A binder at this site on a peroxiredoxin from Actinomycetes faced a mixed chemical problem. Nonpolar side chains lay among arginines, acidic residues and polar loops, so covering the surface meant burying hydrophobic groups while finding partners for any polar groups that lost access to water.

Target sequence: MTATPADSAPSITLAAPPRPRSMAPELTVDLVGGGRWSLSEQQPAAFTMIVFYRGLHCPVCRNQLAAIRDSADELARLGVEPIGISAENQERAERIRDDWNLSELPLGYNLPLETMREWGLFVSTAAGDNEPEVFPEPATFLVDGEHRIYYASLTSMPFGRPQLAELLGGIDFVTSNDYPARGDS

Starting minibinder (70 residues): GFRFVRYDGDDYTMYFIFDDDDDEDDYDDSNALASLFYYYGYLMVEINNVIYRVQNEEEAEEIVERYLAQ

The two are predicted to dock like this:
């Protein structure tokens, strides 16, 4: 008589993103230009827009962050305060600011792996390019002034990010109509 | 025609595509019609948030022309 191995196999618990309406997980990162940035200290009129991105190796990330930079007036009008956050070290994050002309956009760096997991981000290891050892795949969150998650969009690859113009239109609608967060069950 | 303005990042080379008639003072990435870059060994053009794989600059120009024509 032999026992099957399946009965003794450990359960695997997969990370899940925080649900809308729940309190956002802790998020504190170093900020390009000096100091630290902490989500719990932010008081946006509508939302903090957190854009987790892959890093300096990613031209699609460059185009996404450039679009956010170029939408600064509309974001301000909507009460949205953006930040781009990567796992890059200080030197590479400063190169992102300089090479991508992002001096007007807050850039957080040194995102810890534990924090990536708490936010439910897809995480990649280097695939032979000049990629960081460990980095998050793209995700966008909106967090309200009470530090609750309002919106989450995550992708497991460089592509499939929200189109900014559509997202801004959605933000305008939900803030103008006091529309409740959904996706919380 | 079109003009390709090169931008060198550490991990990739990227070009921004402008109309040949544009003033050189307008060569800012926010004014570009499209971008062209290698990513994971594939040449790609991005225009209006849509990415196409292309074989060369001529194919990228054909895509840009289609968008400009309507």
């Amino acid at each position: 008589m032999t026992a099957t191995p399946a009965d003794s196999a450990p359960s695997i618990t997969l990370a899940a993103p925080p649900r809308p309406r729940s309190m956002a997980p802790e998020l504190t990162v170093d900020l390009v230009g000096g100091g630290r940035w902490s989500l719990s200290e932010q008081q946006p009129a509508a939302f903090t827009m957190i854009v987790f991105y892959r890093g300096l190796h990613c031209p699609v990330c460059r185009n996404q962050l450039a679009a956010i930079r170029d939408s600064a007036d509309e974001l301000a009008r909507l009460g949205v305060e953006p930040i781009g956050i990567s796992a890059e070290n200080q030197e590479r994050a400063e190169r992102i600011r300089d090479d991508w002309n992002l001096s007007e956009l807050p850039l957080g760096y040194n995102l810890p792996l534990e924090t990536m997991r708490e936010w439910g981000l897809f995480v990649s290891t280097a695939a032979g390019d000049n990629e960081p050892e460990v980095f998050p795949e793209p995700a966008t969150f909106l967090v309200d002034g009470e530090h609750r998650i309002y919106y989450a969009s995550l992708t497991s690859m460089p592509f499939g990010r929200p189109q900014l113009a559509e997202l801004l239109g959605g933000i305008d609608f939900v803030t103008s109509n006091d529309y409740p967060a959904r996706g919380d069950s | 025609g079109f003009r390709f303005v090169r931008y060198d990042g550490d991990d990739y080379t990227m070009y921004f595509i402008f109309d040949d008639d544009d003033d050189e003072d307008d060569y800012d990435d926010s004014n570009a019609l499209a971008s062209l870059f290698y990513y994971y060994g594939y040449l790609m053009v991005e225009i209006n948030n849509v990415i196409y794989r292309v074989q060369n600059e001529e194919e990228a120009e054909e895509i840009v022309e289609r968008y400009l024509a309507q």

Structures and outcomes were computed rather than measured, with shifts in binding reflecting how a structure prediction model rated each mutant's interface. Each mutant was made from, and compared with, the best design so far (the incumbent).

## Mutant 1

D11Y+S35T gave a predicted gain in binding, and both changes were carried forward. Binder loop residue D11 had formed a salt bridge with target R92 and touched N130. The tyrosine hydrogen-bonded to R92, retained N130 and also reached target L56 and H57, while binder D10 stopped packing against target R95. Strand residue T35 kept the serine's hydrogen bond to target N63. The broader contact at position 11 may have helped, but neither change was tested alone.

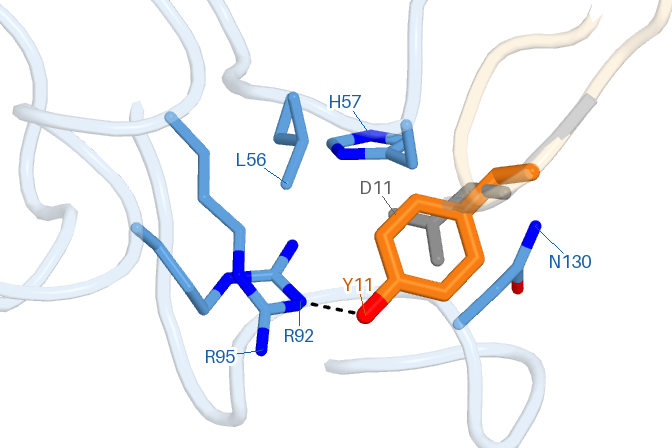
D11Y with target L56, H57, R92, R95 and N130, showing the old side chain in gray, the new one in orange and target residues in blue. These views use one predicted model apiece and draw its polar contacts as dashes; the text goes by what most predictions agree on, which may be fewer bonds.

## Mutant 2

Y11E+Y39D was predicted to destabilize the complex and was discarded. Binder E11 formed salt bridges with target R92 and R95 but gave up H57 and N130. On the binder's third strand, Y39 had hydrogen-bonded to target R54 and covered C58, P59, V60, P158 and F159; aspartate reached only P59. A short, charged side chain probably suited this largely nonpolar patch poorly, although the two effects could not be separated.

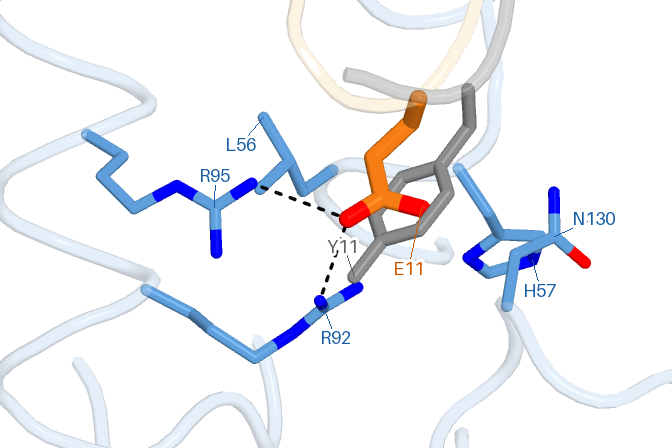
Y11E beside target L56, H57, R92, R95 and N130.

## Mutant 3

With Y11E+F37K, predicted binding was far weaker, and the incumbent stood. The mutant could not be placed reliably on the target, so its contacts were unknown. Binder strand residue F37 had rested on target P59 and V60, where burying a lysine's charge would plausibly be costly.

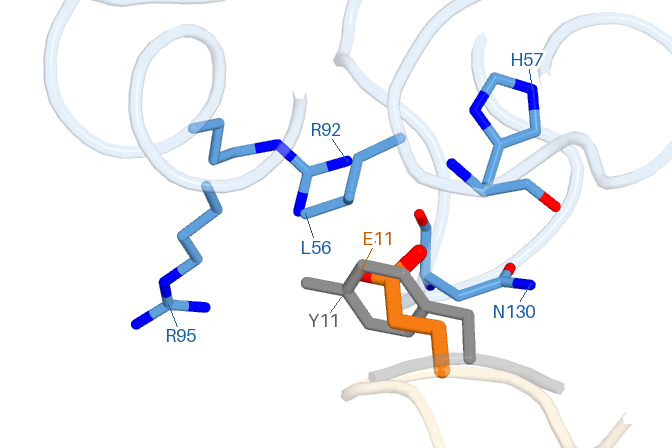
Y11E superimposed on the incumbent's pose, with target L56, H57, R92, R95 and N130.

## Mutant 4

D29T produced a predicted loss and was not kept. From a binder loop, D29 had formed salt bridges with target R62 and R69, whereas threonine only grazed them. The likely cause was the removal of a negative charge that had complemented both arginines.

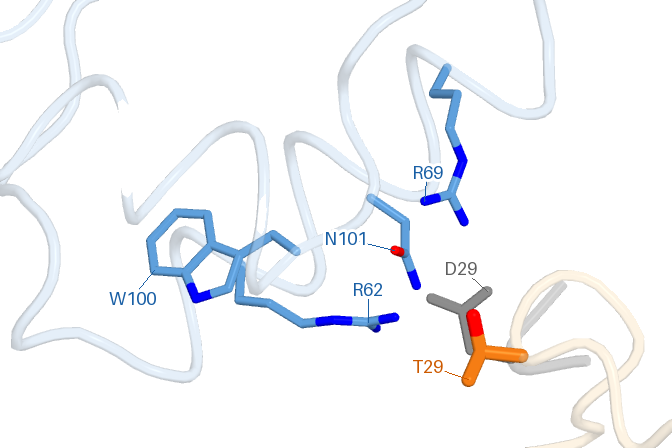
D29T near target R62, R69, W100 and N101.

## Mutant 5

Y7N was predicted to destabilize the complex severely, so the tyrosine stayed. Binder loop residue Y7 had hydrogen-bonded to the backbone of target D99. Asparagine may have been too short to span that distance, but the model offered no dependable binding geometry against which to check this.

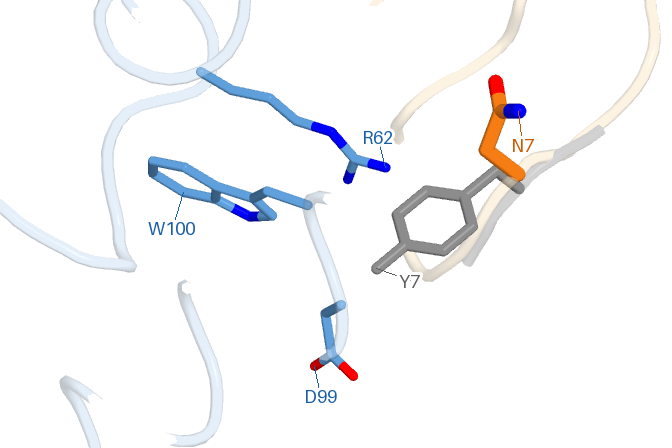
Y7N with target R62, D99 and W100.

## Mutant 6

N49E strengthened predicted binding and entered the incumbent. In this binder loop, asparagine had touched target Q163 and hydrogen-bonded to the backbone of P162. Glutamate lay against Q163 and L164 and hydrogen-bonded to the backbone of L164 and A165. These last two residues began a target helix, where exposed backbone NH groups typically welcome a carboxylate, which probably explained the gain.

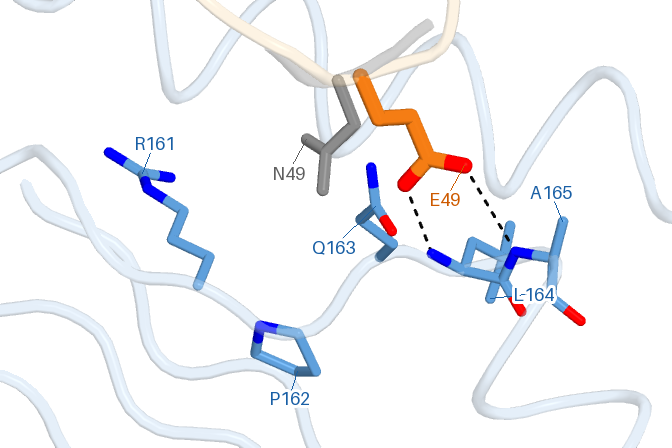
N49E alongside target R161, P162, Q163, L164 and A165.

## Mutant 7

D29W+F37S brought a large predicted loss and was dropped. Binder W29 leaned on target R69 and N101 but could not reproduce the salt bridges to R62 and R69. Binder S37 still touched target P59 but no longer reached V60. Charge pairing and nonpolar coverage were thus reduced together, and either could have contributed.

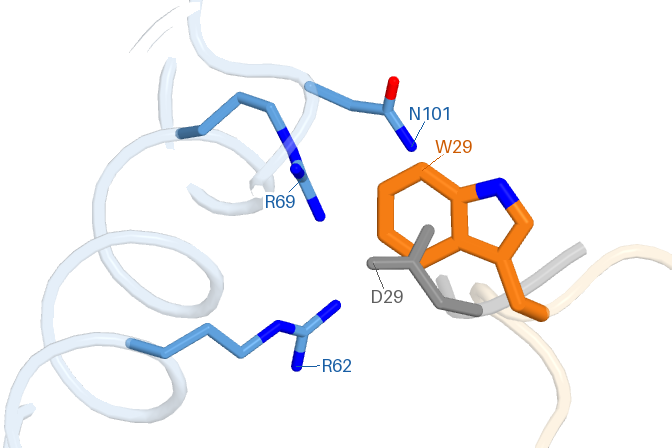
D29W next to target R62, R69 and N101.

## Mutant 8

Predicted binding was much weaker with Y39R, leaving the incumbent in place. Binder Y39 had lain across target P59, P158 and F159, and no reliable complex was obtained with arginine. Together with the earlier mutant containing Y39D, this suggested that the patch preferred an aromatic ring to a charge of either sign. Repulsion from target R54 may have added to the cost here.

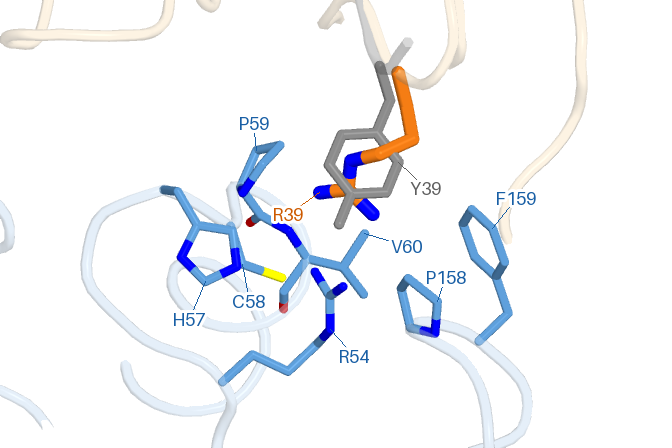
Y39R overlaid on the incumbent's pose, among target R54, H57, C58, P59, V60, P158 and F159.

## Mutant 9

M44F was predicted to stabilize the complex and was retained. On the binder's fourth strand, methionine had made only glancing contact with target F159, whereas phenylalanine packed against it. Binder Y39 also gained contact with target V60. A broad, rigid ring presumably covered this nonpolar surface better than the flexible methionine had.

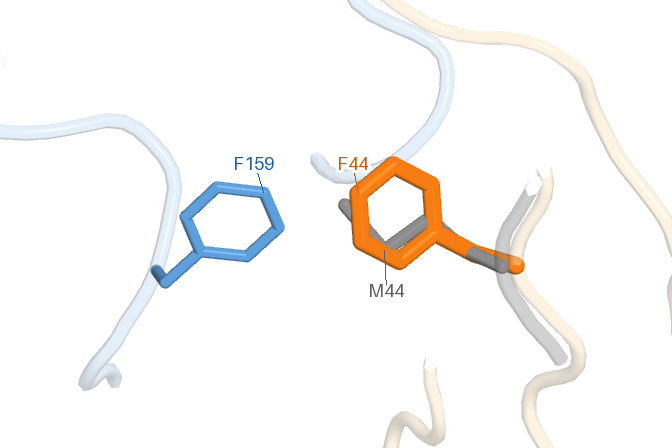
M44F facing target F159.

## Mutant 10

E49L led to a large predicted loss and was rejected. Binder L49 touched target A67 and L164, and its backbone hydrogen-bonded to Q163, but the glutamate's bonds to the backbone of L164 and A165 disappeared. Nonpolar contact apparently could not substitute for an acceptor at the start of the helix.

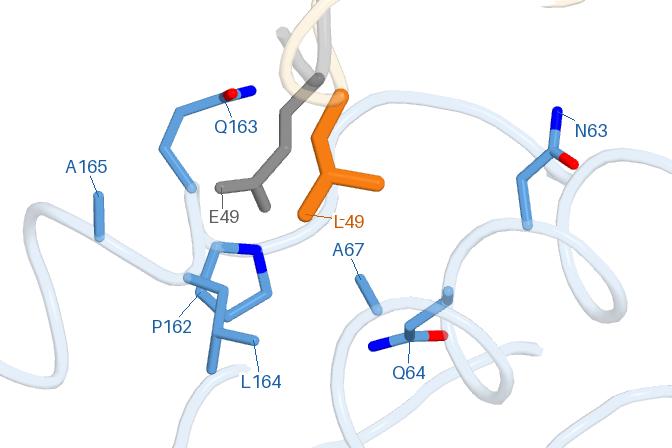
E49L with target N63, Q64, A67 and P162 through A165.

## Mutant 11

M14S sharply weakened predicted binding, and methionine was kept. From the binder's second strand, M14 had packed against target P59 and R62, while serine made no persistent contact. The small, polar side chain probably left a gap over the proline ring and the aliphatic stem of the arginine.

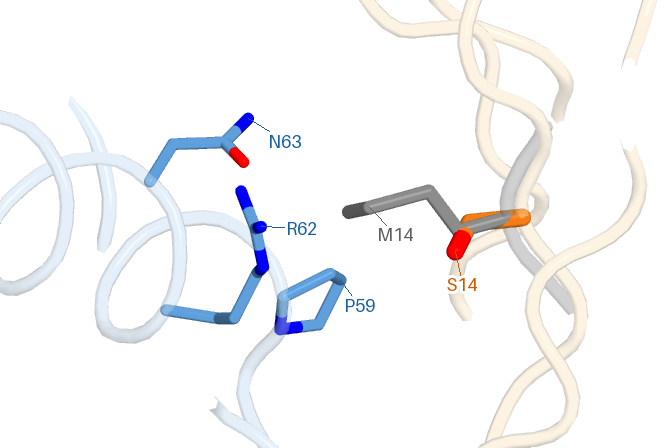
M14S near target P59, R62 and N63.

## Mutant 12

D8E+Y11E yielded a predicted gain and became the incumbent. Binder loop position 8 had no lasting target contact before or after. Binder E11 kept target L56, relinquished H57, R92 and N130, and gained a salt bridge to R95 and a hydrogen bond to W100, despite lying near the like-charged D99. Binder Y7 also packed against and hydrogen-bonded to target W100, and binder D10 was no longer close to target D99.

This rearranged polar network may have accounted for the gain, though neither change could be credited alone. The result also suggested that Y39D and F37K had been the main liabilities in the earlier Y11E mutants, albeit in a different background.

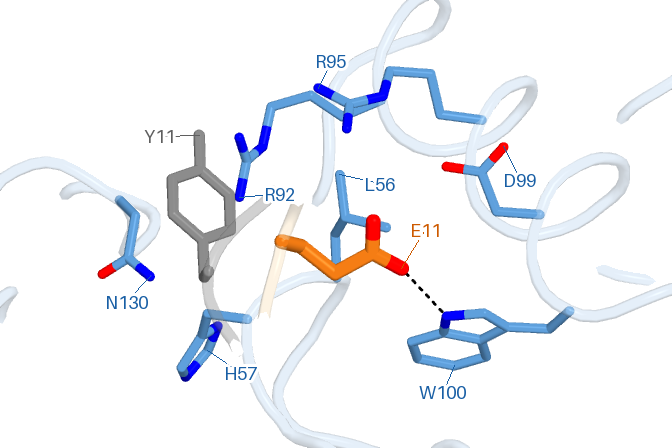
Y11E among target L56, H57, R92, R95, D99, W100 and N130.

## Mutant 13

E49K was predicted to destabilize the complex greatly and was set aside. Binder K49 retained contact only with target Q163, losing the backbone hydrogen bonds to L164 and A165. Its positively charged amine could not accept such bonds, consistent with a preference for a carboxylate here.

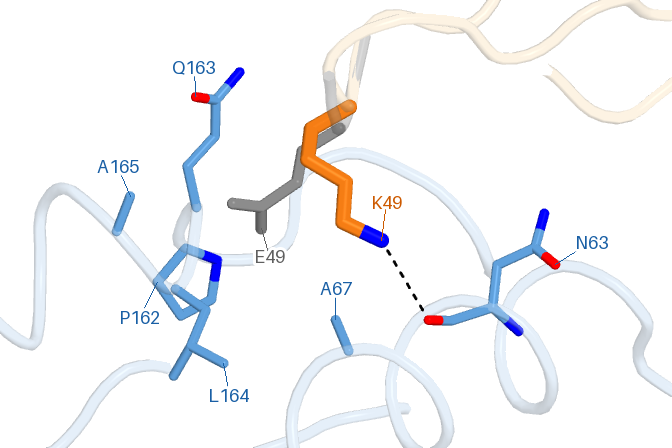
E49K beside target N63, A67 and P162 through A165.

## Mutant 14

For S30W+E49W, predicted binding was far weaker, and neither change was adopted. Binder loop position 30 merely brushed target R69 and D70 with either side chain. Binder W49 contacted target A67, Q163 and L164 but lacked the backbone hydrogen bonds, and a new bond from binder D29 to target N101 evidently did not compensate. Given E49L and E49K, position 49 was the likelier cause, although an effect of S30W was not excluded.

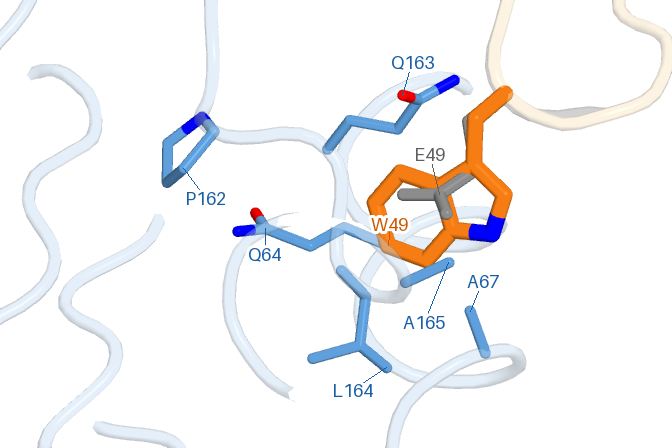
E49W with target Q64, A67 and P162 through A165.

## Mutant 15

D10A+E46K resulted in a large predicted loss, so the incumbent remained. Alanine removed the salt bridge between binder D10 and target R95. On the fourth strand, binder K46 still touched target N63 but now hydrogen-bonded to its backbone. Binder Y7 and Y12 also shifted their contacts. Both changes made the binder less negative against an arginine-rich surface, a plausible cost that could not be assigned to either alone.

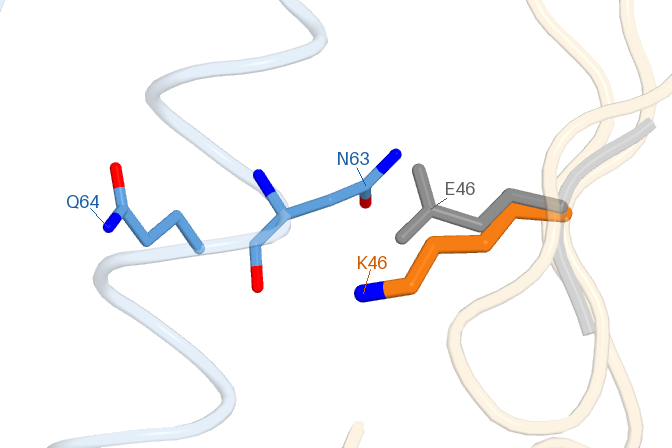
E46K next to target N63 and Q64.

## The best design and what the target favored

Mutant 12 was the best overall, with a confidently modelled interface and far stronger predicted binding than the starting design, from which it differed by D8E+D11E+S35T+M44F+N49E.

Final sequence: GFRFVRYEGDEYTMYFIFDDDDDEDDYDDSNALATLFYYYGYLFVEINEVIYRVQNEEEAEEIVERYLAQ

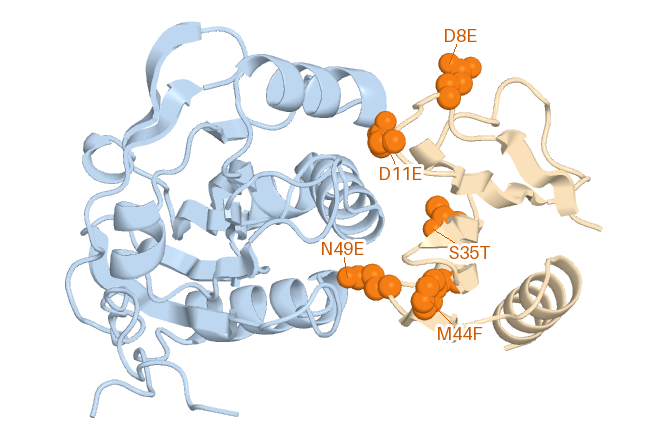
The final complex, with the target in pale blue, the binder in pale orange and side chains that differ from the start as orange spheres.

The predictions favored a nonpolar center on the binder's strands: aromatic F37, Y39 and F44 over target P59, V60, P158 and F159, and a long hydrophobic side chain at position 14 against target P59 and R62. Binder F16 and I51 extended this surface but were never varied.

Around that center, they favored well-placed polar groups. The clearest were a glutamate at binder position 49 for the backbone of target L164 and A165, an aspartate at 29 for target R62 and R69, and a tyrosine at 7 reaching target D99 and W100. Support for binder D10 and E11 near target R95, and for binder T35 and E46 at target N63, came only from paired changes. Position 11 appeared adaptable, since both tyrosine and glutamate featured in predicted gains.

The predictions disfavored charged or small polar residues in the nonpolar center, a shorter side chain at position 7, and removal of the carboxylates at 29 and 49, even when a bulkier replacement touched new parts of the target.